Scientist: How does the starting antibody Fv sit on its target, a DUF982 domain-containing protein from Pararhizobium?

Target: MPQIHWQKPVKVASHEGEEHIIPGPAEALRSLDRWIRREGCFYERAKDRCHAALELGQPPEDARRAFIVAALDMDVPCARRRL

Starting design: VH: EVQLQQSGPELVQPGASVKISCKTSGYTSTDYGMHWVKQSHGKSLEWIGGINSDLGFTSYKQSFKDKATLTVDKSSSTAYMELNSLTSEDSAVYYCATVNFKYWGQGTLVTVSA VL: DILLTQSPAILSVSPGERVSFSCRASQSVGRNLHWFQQRINGSPRLLIEYASTLVSGIPSRFSGSGSGTDFTLTINSVESEDIADYYCQQTFDSPSTFGSGTKLEIK

Colleague: Numbering sequentially along each chain, heavy-chain His35, Trp47 and Phe57 gather around target Leu72, while heavy-chain Asn52 and Leu55 hydrogen-bond to the target's backbone. Light-chain Asn32 meets target Phe42, and light-chain Asp93 forms a salt bridge with target Arg65. Structures and outcomes alike are computed, with each effect judged by how a prediction model rates the interface and nothing measured.

Scientist: What comes of heavy-chain p.Phe57Asp with light-chain p.Phe92Gln?

Colleague: The modelled interface deteriorates sharply. Phe57 lies against target Val10, Ile68, Ala71 and Leu72, and Phe92 bonds through its backbone to target Arg45. The variant cannot be placed reliably. Aspartate probably suits that hydrophobic patch poorly, though either mutation could be responsible.

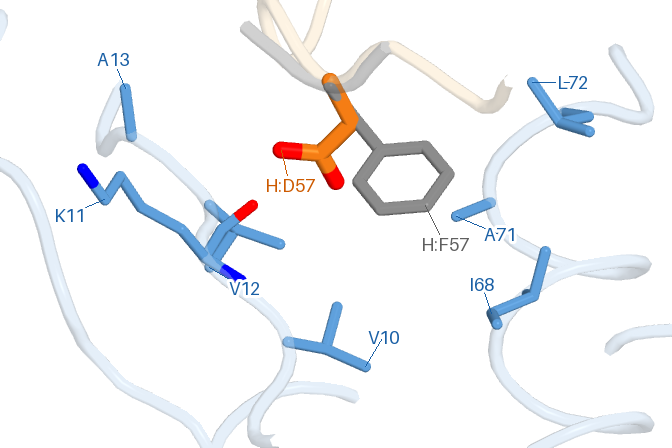
Heavy-chain p.Phe57Asp is overlaid on the earlier pose near target Val10, Ile68 and Leu72, with the old side chain gray, the new orange and the target blue. These views use one predicted model apiece and draw its polar contacts as dashes; the description keeps to bonds found in a majority of the models.

Scientist: And heavy-chain p.Val99Ala with light-chain p.Phe92Tyr?

Colleague: This scores above the start and becomes the working design. In CDR-L3, Tyr92 keeps the backbone bond to target Arg45, packs against it and adds a hydrogen bond to target Arg49, plausibly through its hydroxyl. In CDR-H3, Ala99 grazes target Leu72 and Asp73, where valine has no lasting contact. Elsewhere, heavy-chain Tyr32 gains target Arg37. Neither mutation can take sole credit.

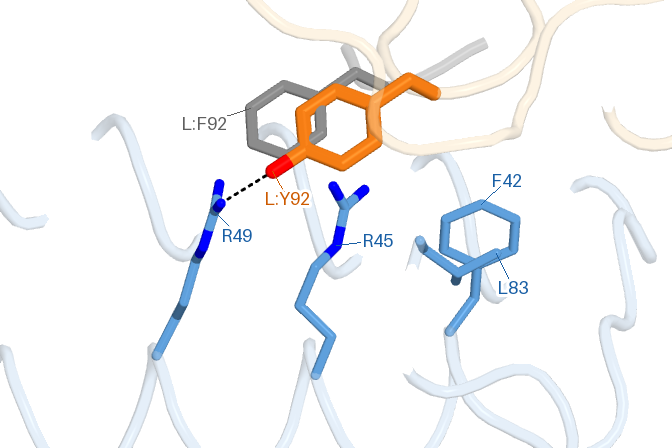
Light-chain p.Phe92Tyr is shown with target Arg45 and Arg49.

Scientist: What about heavy-chain p.Asn52Arg with light-chain p.Asn32Trp?

Colleague: They are expected to reduce affinity. Arg52 keeps asparagine's bond to the backbone of target Ala71 and also reaches Ala70 and Asp73. Trp32 touches target Cys41 as well as Phe42. Heavy-chain Tyr32 loses target Arg37, but the mostly added contacts do not readily explain the decline.

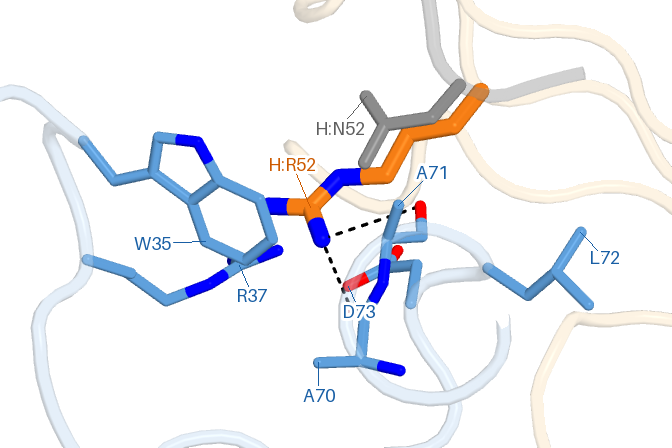
Heavy-chain p.Asn52Arg appears beside target Ala70, Ala71 and Asp73.

Scientist: How does heavy-chain p.Ser59Ile fare with light-chain p.Tyr50Lys?

Colleague: It scores far below the working design. Ser59 only brushes target Ile68 and Leu72, whereas Tyr50, in CDR-L2, rests on target Val76 and Arg80. Losing that ring may cost packing, but there is no dependable pose to check.

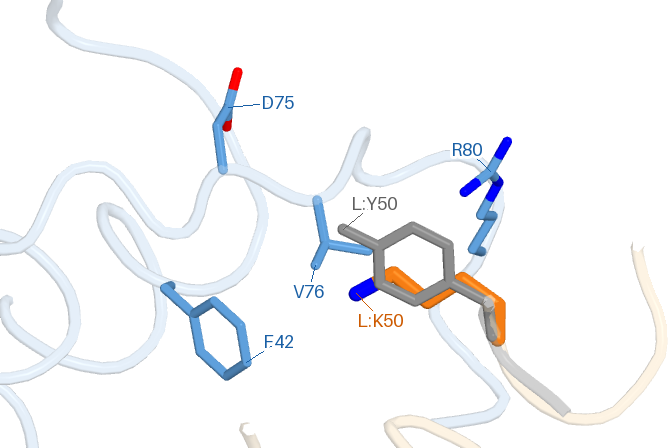
Light-chain p.Tyr50Lys is overlaid on the earlier pose near target Val76 and Arg80.

Scientist: And light-chain p.Tyr50Lys with heavy-chain p.Tyr32Asp?

Colleague: By the model, this design is less likely to bind. Lys50 retains target Val76 but loses Arg80, perhaps through charge repulsion. Asp32 gives up tyrosine's contact with target Arg37. Both designs carrying Lys50 decline, which casts suspicion on it without isolating it.

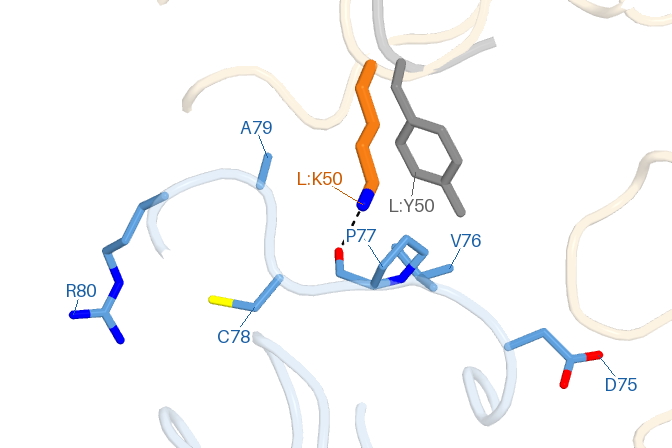
Light-chain p.Tyr50Lys is shown with target Asp75, Val76 and Arg80.

Scientist: What happens with light-chain p.Arg31Gln and p.Ser94Leu?

Colleague: Predicted binding falls steeply. Beforehand, Arg31 skims target Leu83, and Ser94 skims target Arg65, Ile68 and Val69. Afterwards the antibody's placement is uncertain, and such light contacts leave the drop unexplained.

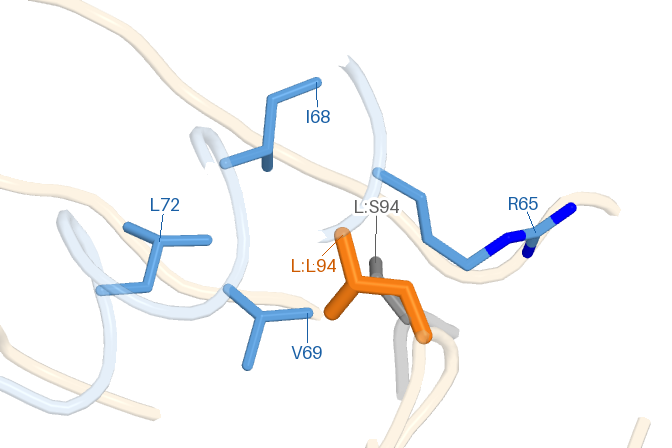
Light-chain p.Ser94Leu appears with target Arg65, Ile68 and Val69.

Scientist: And heavy-chain p.Asn52Thr with light-chain p.Arg31Tyr?

Colleague: The pair scores far below the working design, with no trustworthy pose. Threonine may be too short to reproduce asparagine's bond to target Ala71, although the ring replacing Arg31 near target Leu83 could also matter.

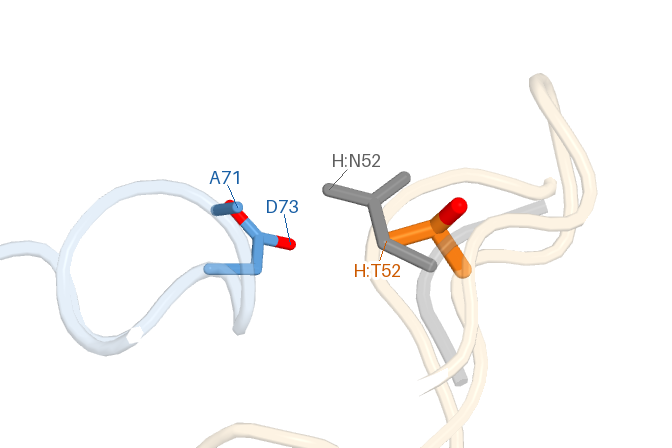
Heavy-chain p.Asn52Thr is overlaid on the earlier pose beside target Ala71 and Asp73.

Scientist: What do heavy-chain p.Tyr32Val and p.Gly33Pro do?

Colleague: The modelled interface improves, and both CDR-H1 mutations join the working design. Position 32 trades target Arg37 for Met74, and Pro33 packs against target Leu72, where glycine has no steady partner. Heavy-chain His35 gains a bond to the Leu72 backbone, while light-chain Tyr92 shifts its packing from target Arg45 to Leu83. The compact nonpolar pair probably suits this hydrophobic surface, and proline may stiffen the loop.

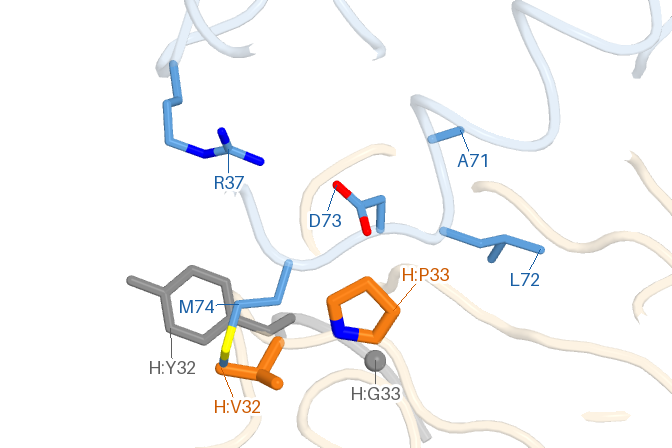
Heavy-chain p.Tyr32Val and p.Gly33Pro are shown with target Arg37, Leu72 and Met74.

Scientist: How about light-chain p.Gly30Asp and p.Tyr92Arg?

Colleague: They are expected to reduce affinity greatly. Arg92 keeps the backbone bond to target Arg45 but loses the bond to Arg49, and it puts positive charge near both, so repulsion is a likely contributor. Asp30 lacks even glycine's faint contact with target Arg82.

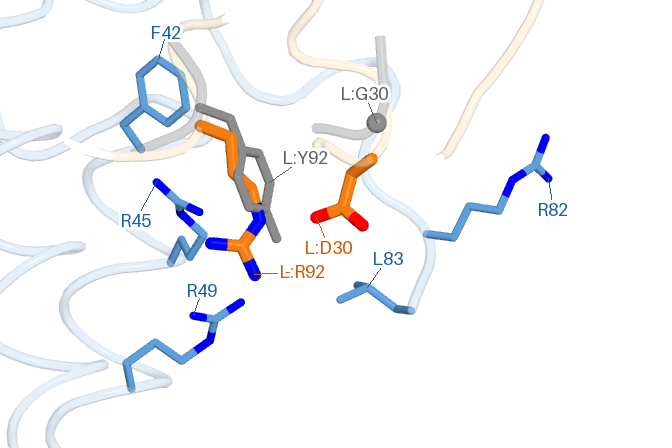
Light-chain p.Tyr92Arg and p.Gly30Asp appear with target Arg45, Arg49 and Arg82.

Scientist: And heavy-chain p.Gly50Val with p.Gly56Met?

Colleague: The model finds binding much less likely and settles on no clear pose. In CDR-H2, Gly50 lightly touches target Leu72, and Gly56 bonds backbone to backbone with target Ala13. Side chains here may crowd the interface or distort the loop.

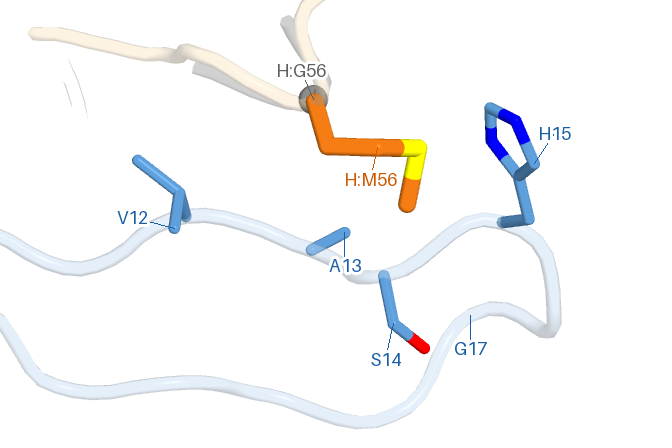
Heavy-chain p.Gly56Met is overlaid on the earlier pose near target Ala13 and Ser14.

Scientist: What of heavy-chain p.Val32Ile with p.Gly50His?

Colleague: The modelled interface deteriorates severely, leaving the new contacts unknown. Isoleucine only slightly enlarges the valine lying on target Met74, whereas histidine adds a whole ring near target Leu72. Limited room at position 50 would fit both substitutions there, though neither occurs alone.

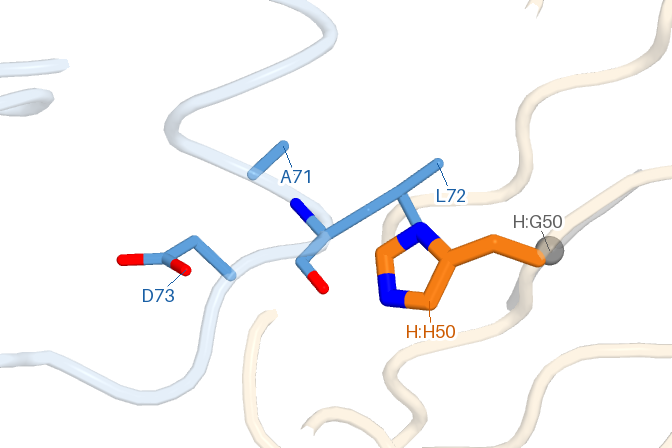
Heavy-chain p.Gly50His is overlaid on the earlier pose beside target Ala71, Leu72 and Asp73.

Scientist: And heavy-chain p.Asn52Tyr and p.Asn100Tyr with light-chain p.Asn32Trp?

Colleague: That scores far below the working design and cannot be positioned with confidence. Asn100, in CDR-H3, hydrogen-bonds to target Asp73 and the Met74 backbone. Asn52 bonds to target Ala71, and Asn32 rests on target Phe42. Bulky rings plausibly disrupt the close polar contacts.

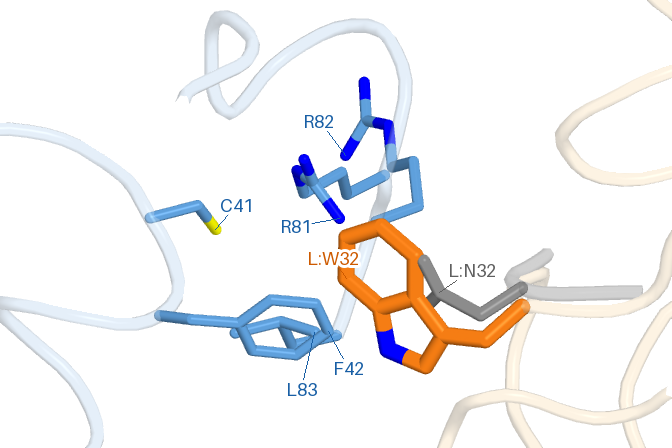
Light-chain p.Asn32Trp is overlaid on the earlier pose near target Cys41 and Phe42.

Scientist: What about heavy-chain p.Phe57Leu with light-chain p.Val55Ala and p.Ser94Ile?

Colleague: Together they are expected to enhance affinity, and all are carried forward. Ser94 by now lies against target Ile68, and Ile94 extends that packing to Arg65 and Val69. Leu57 keeps target Val10, Val12, Ala71 and Leu72 but releases Ile68. Position 55 has no steady contact either way. Isoleucine's broader packing may help, but the decline of the design with leucine there suggests that shape or accompanying mutations matter too.

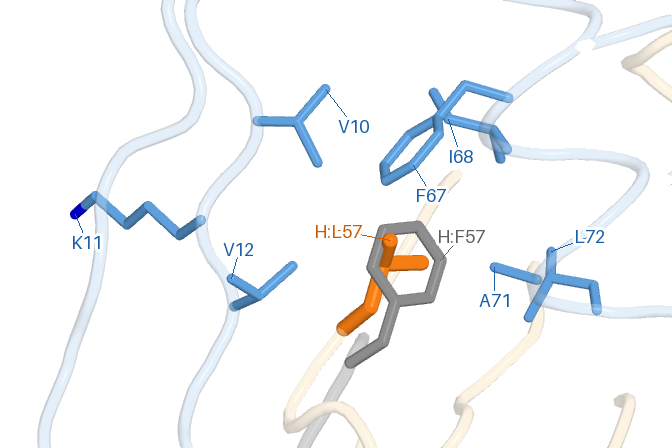
Heavy-chain p.Phe57Leu is shown with target Val10, Val12, Ile68 and Leu72.

Scientist: How do heavy-chain p.Asp54Glu and light-chain p.Thr91Trp compare?

Colleague: They score about level, so the working design stays. Asp54 grazes target Ala13 through His15, while Glu54 reaches target Ile36. Thr91 brushes target Phe42 and Val69, while Trp91 meets target Leu72. The new packing brings no evident net gain.

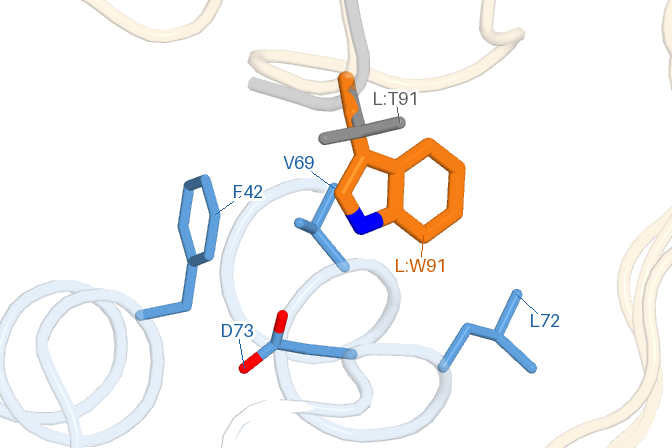
Light-chain p.Thr91Trp appears with target Phe42, Val69 and Leu72.

Scientist: And heavy-chain p.Leu57Tyr with light-chain p.Tyr92Phe?

Colleague: Binding becomes far less likely, by the model, and no reliable pose emerges. Phe92 lacks the hydroxyl that presumably bonds to target Arg49, while Tyr57 brings one to the hydrophobic patch around target Val10. The start holds a pose with phenylalanine at both positions, so Tyr57 is a reasonable suspect.

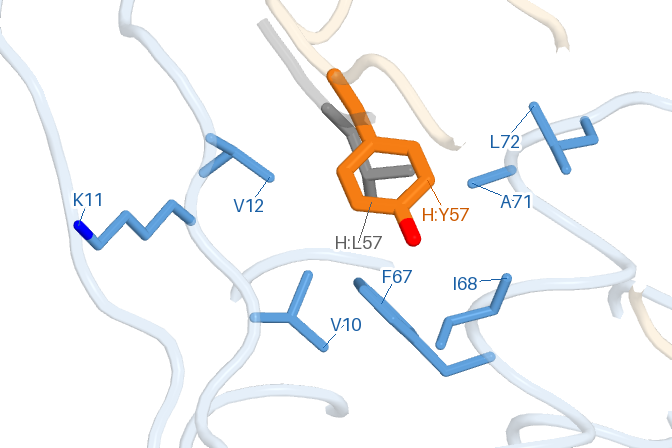
Heavy-chain p.Leu57Tyr is shown with target Val10, Val12 and Leu72.

Scientist: Which design is best overall?

Colleague: The one carrying heavy-chain p.Tyr32Val, p.Gly33Pro, p.Phe57Leu and p.Val99Ala with light-chain p.Val55Ala, p.Phe92Tyr and p.Ser94Ile. It scores far above the start, and its interface is predicted with moderate confidence.

Its sequence: VH: EVQLQQSGPELVQPGASVKISCKTSGYTSTDVPMHWVKQSHGKSLEWIGGINSDLGLTSYKQSFKDKATLTVDKSSSTAYMELNSLTSEDSAVYYCATANFKYWGQGTLVTVSA VL: DILLTQSPAILSVSPGERVSFSCRASQSVGRNLHWFQQRINGSPRLLIEYASTLASGIPSRFSGSGSGTDFTLTINSVESEDIADYYCQQTYDIPSTFGSGTKLEIK

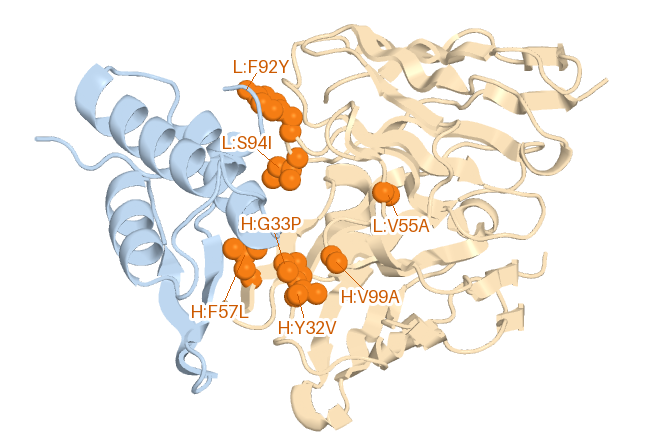
The final complex shows the target in pale blue, the binder in pale orange and side chains changed from the start as orange spheres.

Scientist: So what does this target want from a binder?

Colleague: The predictions favor enclosing target Leu72 with heavy-chain Pro33, His35, Trp47 and Leu57, flanked by nonpolar heavy-chain Val32 on target Met74 and light-chain Ile94 on target Ile68 and Val69. They favor small hydrogen-bonding asparagines at heavy-chain 52 and 100. On the light chain, they favor Tyr50 against target Val76, with Tyr92 and acidic Asp93 facing the target's arginines.

Since the mutations come in groups, the cautions are inferences: avoid positive charge at light-chain 50 and 92, polar groups at heavy-chain 57, and replacing the glycines at heavy-chain 50 and 56. Bigger side chains with extra contacts do not necessarily improve the modelled interface.